Student: The target is the large ribosomal subunit protein bL25 from Clostridia. Its site mixes exposed backbone, greasy side chains and charges of both signs. How does a 75-residue minibinder cover such a surface while giving the polar groups partners to replace water?

The target sequence is: MRSLVFSITDRNEKGYKVRKGGEIPCILYGQSLEVPIKAKITKRELINLLKSDGSSVILLNLNGINTPCVLKELQRDALGDIVHIDFQCVNKYEPIKLRTPINFIGQESLESKRLVVEVFVSDIQLQGLASDIPPIIEIDVSKLNYGDQITSRDIAIPVGVKIDFNEETIIAKVGAAK

The starting binder is: MKYKIREEIGKGFVILYISFENGTVSFLLRKEGVTVLNKPELEKLTEEEKEMLEKLLEKGKKWFEELRREYKSNF

Structure prediction before any mutation:
């Protein structure tokens, strides 16, 4: 399955009026755009986008032009309905910043020794091409001992990706189970 | 009370942000479970905000499971 194209339309009206008309306001931004583009998307097209098979980079059609973007953010109201969407436009030569979670694998080995991982940082901001940024950073803690620390230096950084962290930042440490 | 709910959609996960006057708490939602990304922020919240946080987190888990059923290729 390959990426599909999803249609949006530009707008001049405010977000409230877009929602009253049954659509969802959105904004497109990125370094390839001199100014952000105010647009709107139908609820059906949003559902199609969310249900689409798999690439984090999607193509948004605006006025006949397909622009590669990532779905960056959703805003919801108190009822849980989506009220605004941010799309970040990308290109294959322009790095972006994405927040990447850290998963500590092997914790059951520590638990058998009555040890736990005390997590101070559970995600990091990576900068790179959207295709180069991994969805999750995994750190194996199974062989760590009491008092051991995990720092930014312990993170395996993929080629072409930069970490926005001081190398001395403590991400986690191994302590006694309480 | 006044709060905002935002979600970042990633491959196989959602980051749920719940913002109050006194702070914003971030949760990593995955098939495997929920992780609080910024635990120290919890101490900035009032007891009323913590109670609402629990309610909103349960809603966020429901939204995540709905996405998993509908958006299977991503999750």
């Amino acid at each position: 399955m390959r990426s599909l194209v999803f249609s949006i339309t530009d707008r001049n009206e405010k977000g409230y009026k877009v929602r009253k008309g049954g659509e969802i306001p959105c904004i497109l931004y990125g370094q390839s755009l001199e100014v952000p583009i105010k647009a709107k998307i139908t609820k059906r097209e949003l559902i199609n986008l969310l249900k689409s098979d798999g690439s984090s980079v999607i193509l948004l059609n605006l006025n006949g032009i397909n622009t590669p973007c990532v779905l960056k953010e959703l805003q919801r109201d108190a009822l849980g309905d989506i009220v605004h969407i941010d799309f970040q436009c990308v290109n294959k030569y322009e790095p972006i910043k994405l927040r990447t979670p850290i998963n500590f694998i092997g914790q059951e080995s520590l638990e058998s020794k009555r040890l736990v991982v005390e997590v101070f940082v559970s995600d990091i901001q990576l900068q790179g091409l959207a295709s180069d940024i991994p969805p999750i950073i995994e750190i194996d803690v199974s062989k760590l001992n009491y008092g051991d620390q995990i720092t930014s230096r312990d993170i395996a950084i993929p080629v072409g990706v930069k970490i926005d962290f001081n190398e001395e930042t403590i991400i986690a440490k191994v302590g006694a189970a309480k | 009370m006044k709060y905002k709910i935002r979600e970042e959609i990633g491959k196989g996960f959602v980051i749920l942000y719940i913002s109050f006057e006194n702070g914003t708490v971030s949760f990593l939602l995955r098939k495997e479970g929920v992780t609080v990304l910024n635990k120290p922020e919890l101490e900035k919240l009032t007891e009323e905000e913590k109670e609402m946080l629990e309610k909103l987190l349960e809603k966020g888990k429901k939204w995540f499971e709905e996405l998993r059923r509908e958006y299977k290729s991503n999750f």

Tutor: We can compare variants, bearing in mind that every structure and every shift in binding here is computed, not measured. At the start, the binder's first strand pairs with the target strand carrying L74 and R76. Its second strand reaches target P101 and P135, its second helix meets target A78 and G80, and its tail lies against target L50 to D53.

Student: The first step is Y3F, in the loop before the binder's first strand. How does it fare?

Tutor: It outperforms the start in silico and becomes the current lead. Both rings rest against target A78, so the contacts don't explain the gain. Possibly a ring without the hydroxyl better suits that small nonpolar neighbour.

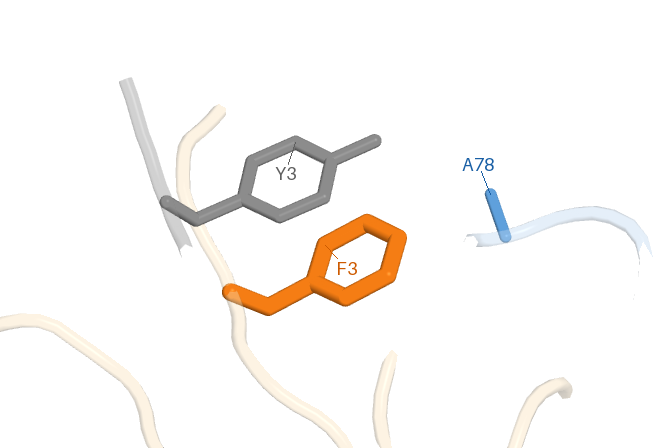
Y3F beside target A78, with the old side chain in gray, the new one in orange and the target in blue. In every panel, a dashed line is a polar contact in that particular model; the text follows the consensus of the predictions, so the two can differ.

Student: What about E7F, in the first strand?

Tutor: Predicted affinity decreases sharply, so E7 stays. The glutamate makes a backbone hydrogen bond with target L74, while its side chain lies along target R76 and forms a salt bridge with it. With phenylalanine, the binder cannot be placed reliably. Losing the charge pair is a plausible cause.

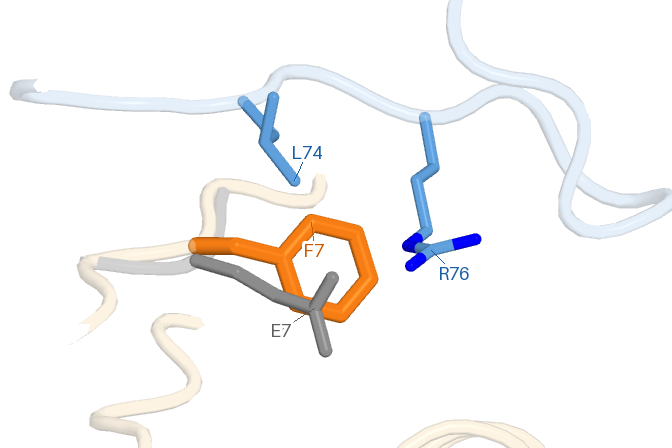
E7F laid onto the earlier design's pose, with target L74 and R76.

Student: And Y17K, in the second strand?

Tutor: The modelled interface improves, and K17 joins F3 in the current lead. Neither the tyrosine nor the lysine keeps a consistent contact with the target in this comparison, so the reason for the gain is unclear.

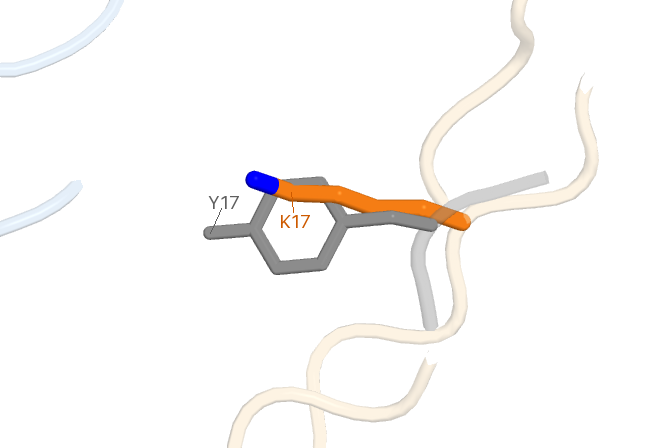
Y17K, with no target residue near enough to be drawn.

Student: R30E reverses a charge in the third strand. What follows?

Tutor: It is inferior by the score and is dropped. Binder R30, which hydrogen-bonds to target N103 in the starting design, forms a salt bridge with target E138 in the current lead. Glutamate finds no lasting partner, presumably because an acid cannot replace a base opposite another acid.

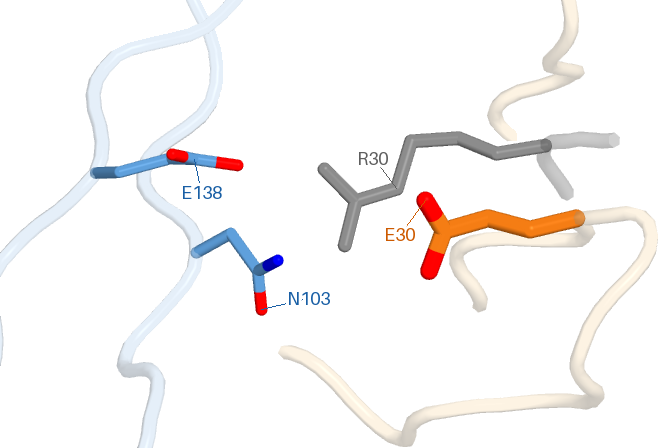
R30E with target N103 and E138.

Student: E8D keeps the charge but shortens a side chain in the first strand. Does that matter?

Tutor: Predicted affinity decreases, and E8 is kept. Both acids sit near target E73, a like charge, so the contacts hardly distinguish them. Aspartate generally favors strands less and has less reach to move its charge aside, and either could contribute.

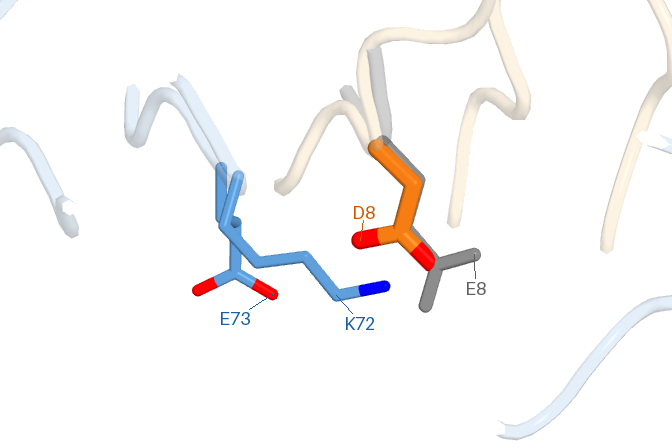
E8D with target K72 and E73.

Student: Suppose E7W and E8R come together in that strand.

Tutor: The pair underperforms the current lead in silico by a wide margin, and neither is retained. The acid that pairs with target R76 is gone, as is the one near target E73, and no dependable bound arrangement emerges. That resembles E7F, though this step cannot divide the blame between the substitutions.

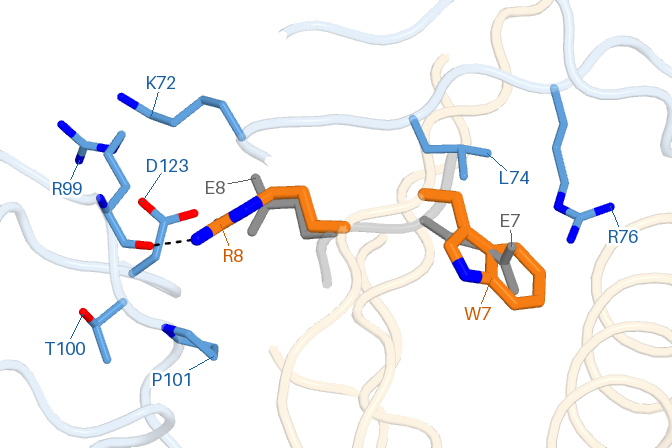
E7W and E8R with target K72, L74, R76, R99, T100, P101 and D123.

Student: How about R6V with I9W, also in the first strand?

Tutor: The modelled interface deteriorates, so the current lead stands. Binder R6 lies against target E73 and forms a salt bridge with it; valine keeps the touch without the charge. Binder I9 nestles against target L71, K72 and L74, with a backbone hydrogen bond to K72. Tryptophan meets target L50, L71 and L74 but lacks that bond, and the binder shifts position. Either loss might be responsible.

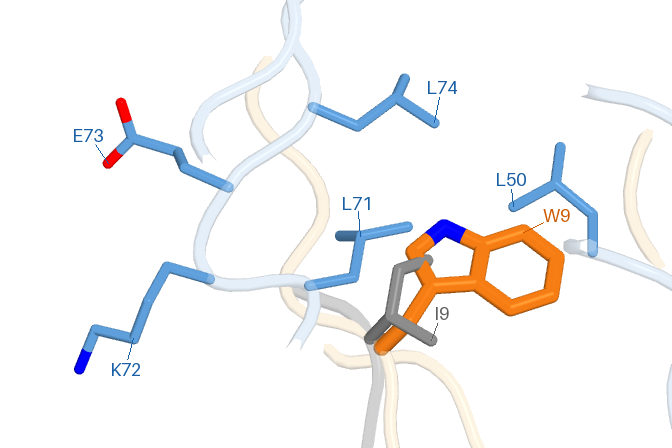
I9W with target L50, L71, K72, E73 and L74.

Student: Valine is small and generally comfortable in strands. What does E7V do?

Tutor: It is far inferior by the score, and E7 remains. Where glutamate holds target L74 by the backbone and R76 by charge, the valine variant has no trustworthy placement. Since a small nonpolar residue fares as poorly as the aromatic ones, the missing carboxylate is a likelier explanation than bulk alone.

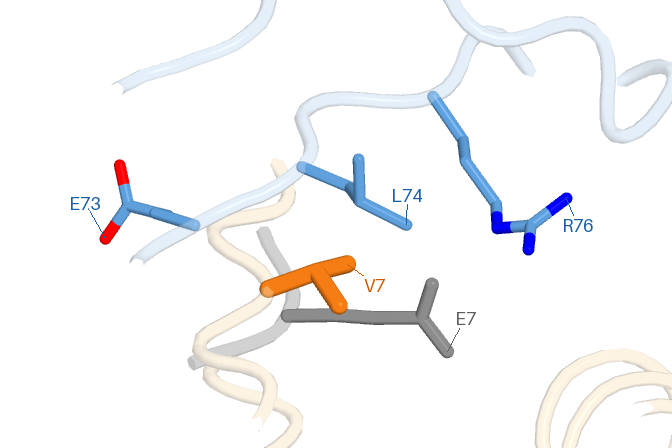
E7V laid onto the earlier design's pose, with target E73, L74 and R76.

Student: The next step combines I15V in the second strand with P40N in the first helix. What is the result?

Tutor: Predicted affinity increases, and both enter the current lead. Valine touches target P101 just as isoleucine does. Binder P40 has no regular partner, whereas N40 rests on target E118 and hydrogen-bonds to the backbone of target V119. Elsewhere, binder N38 now meets V119 and binder K17 forms a salt bridge with target D123, although binder E8 also comes near that acid.

Asparagine can donate hydrogen bonds, which proline cannot, so it seems well suited to exposed backbone. Still, neither substitution appears alone, and the credit belongs to the pair.

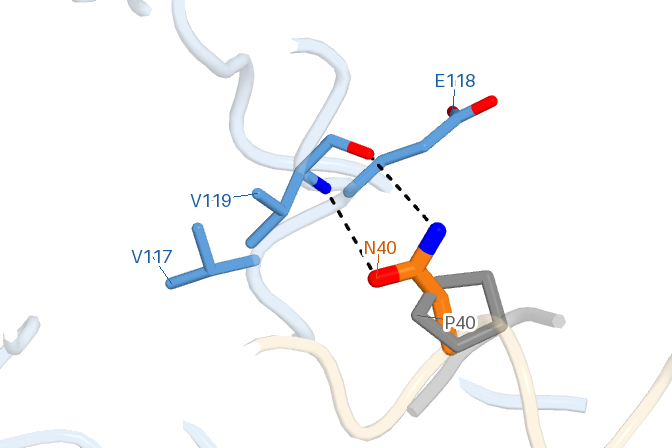
P40N with target V117, E118 and V119.

Student: What happens with K59W, in the second helix?

Tutor: The modelled interface deteriorates severely, so K59 is kept. Lysine hydrogen-bonds to the backbone of target A78, and with tryptophan the binder's position becomes uncertain. A slender, flexible amine can probably reach that loop's backbone in a way a broad ring cannot.

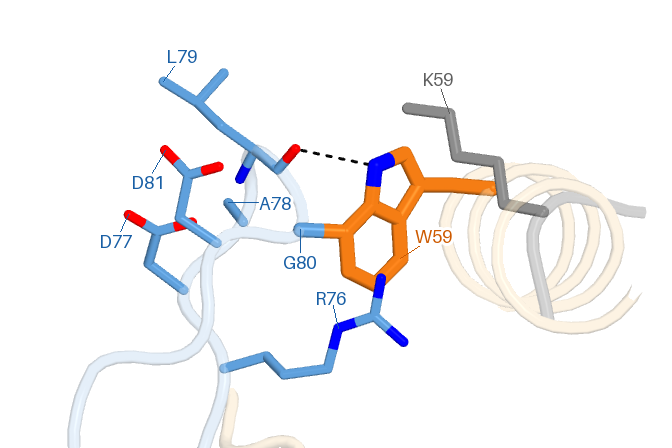
K59W with target R76, D77, A78, L79, G80 and D81.

Student: And Y71M, in the binder's tail?

Tutor: This one underperforms heavily in silico and is set aside. In the current lead, Y71 lies against target L50 and L71 and shares a backbone hydrogen bond with L50. The methionine variant yields no convincing complex. Methionine is hydrophobic too, which suggests that the ring's flat, rigid shape matters against these leucines.

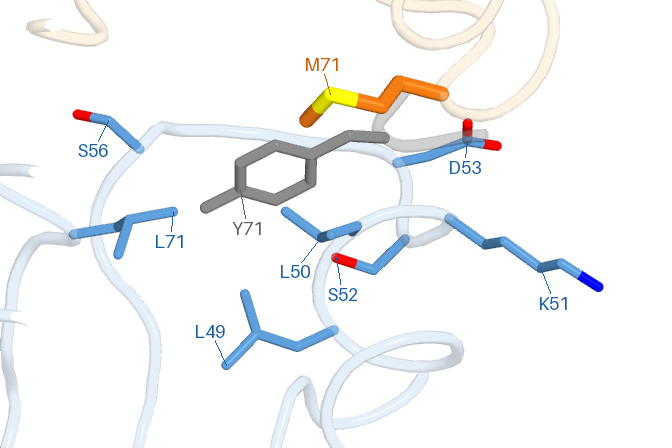
Y71M with target L49, L50, K51, S52, D53, S56 and L71.

Student: F13V puts a smaller side chain in the second strand. How does it compare?

Tutor: It is inferior to the current lead by the score, so F13 stays. The ring spans target P101, P135 and I136, while valine only grazes P135 and seems too short to cover the patch. Packing also disappears elsewhere: binder E8 with target E73, binder I9 with target K72, and binder S73 with target S55.

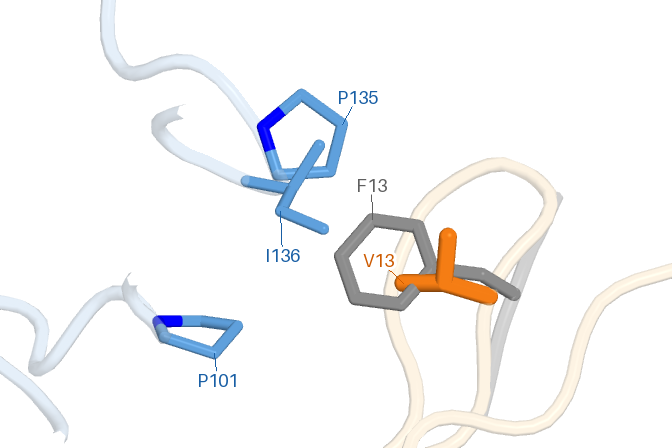
F13V with target P101, P135 and I136.

Student: What does I5Q do, early in the first strand?

Tutor: There is a large decrease in predicted affinity, and I5 is retained. Isoleucine pairs its backbone with target R76 and also leans against that residue. With glutamine, no binding mode is predicted with confidence. Glutamine could in principle make the same backbone bond, so the branched, nonpolar side chain probably helps hold the strand in place.

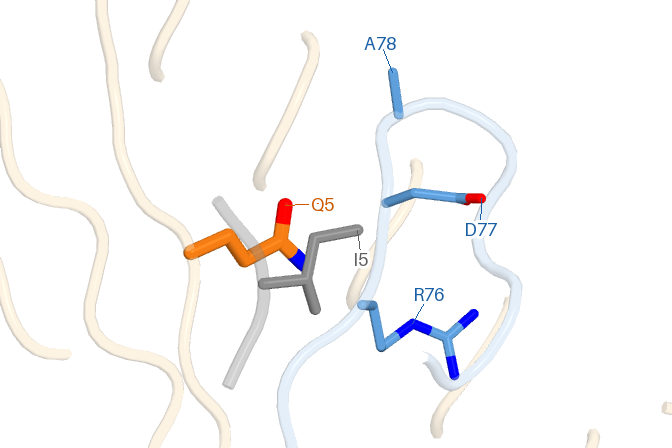
I5Q with target R76, D77 and A78.

Student: What about E8R on its own?

Tutor: It underperforms in silico, leaving E8 in place. Glutamate touches target E73 and sits near the like charges of both E73 and target D123. Arginine instead lies against target R99 and hydrogen-bonds to its backbone, which brings positive charges together, while binder K17 is no longer close to R99. The reversal may simply exchange one repulsion for another while giving up the packing on E73.

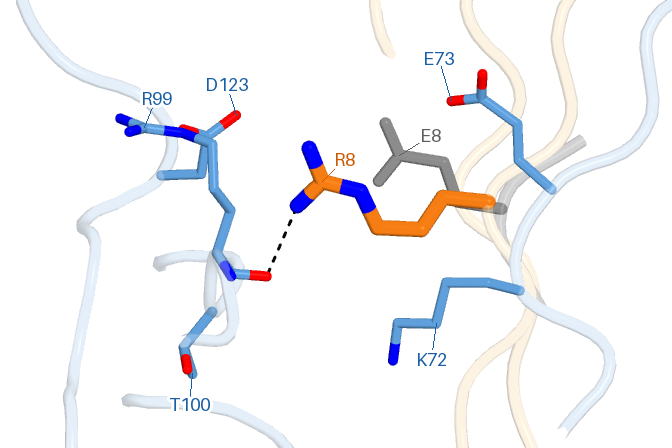
E8R with target K72, E73, R99, T100 and D123.

Student: And I9W on its own?

Tutor: The modelled interface deteriorates greatly, so I9 stays. Isoleucine contacts target L71 and K72 and pairs with the backbone of K72. Tryptophan again reaches target L50, L71 and L74 without that bond. Binder Y71 also loses its backbone bond to target L50, and binder E8 and S73 stop resting on target E73 and S55, respectively.

The large ring may wedge both strand and tail out of place. The milder loss alongside R6V comes from a different lead, so it doesn't show that valine compensates.

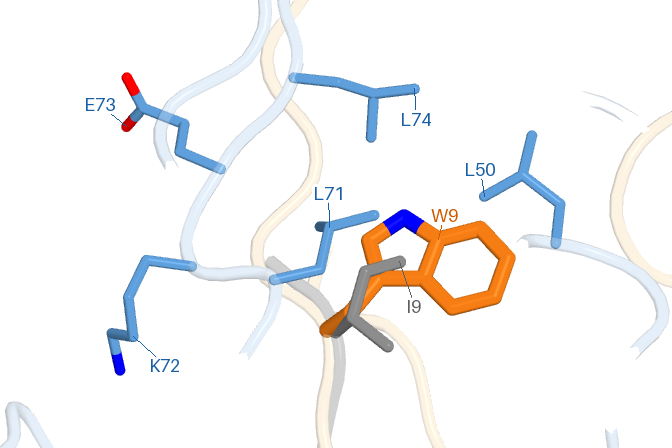
I9W with target L50, L71, K72, E73 and L74.

Student: Which design ranks highest overall?

Tutor: The one carrying Y3F, I15V, Y17K and P40N. It is far superior to the start by the score, and its interface is predicted with confidence.

Its sequence is: MKFKIREEIGKGFVVLKISFENGTVSFLLRKEGVTVLNKNELEKLTEEEKEMLEKLLEKGKKWFEELRREYKSNF

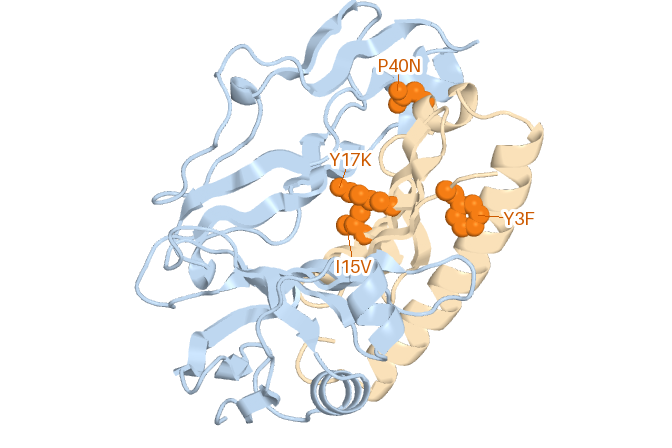
The whole final complex, with the target in pale blue, the binder in pale orange and the side chains that differ from the start as orange spheres.

Student: So what does this target want from a binder?

Tutor: The predictions favor a strand that pairs with the backbone of target K72, L74 and R76, with branched nonpolar residues at binder positions 5 and 9 and glutamate at 7 facing target R76. They favor aromatic rings on the nonpolar patches, with binder F13 over target P101, P135 and I136, and binder Y71 against target L50 and L71. At target A78, they prefer binder F3 for packing and K59 for a hydrogen bond to the backbone.

Binder K17 is favored too, as are V15 and N40 taken together. Arginine is preferred to glutamate at binder position 30, although it has no persistent contact in the final complex.

The predictions argue against removing the acid at binder position 7, putting tryptophan at 9 or 59, glutamine at 5, or giving up the rings at 13 and 71. They also caution against treating every nearby like charge as a flaw, since binder E8 ranks above both aspartate and arginine despite its acidic neighbours.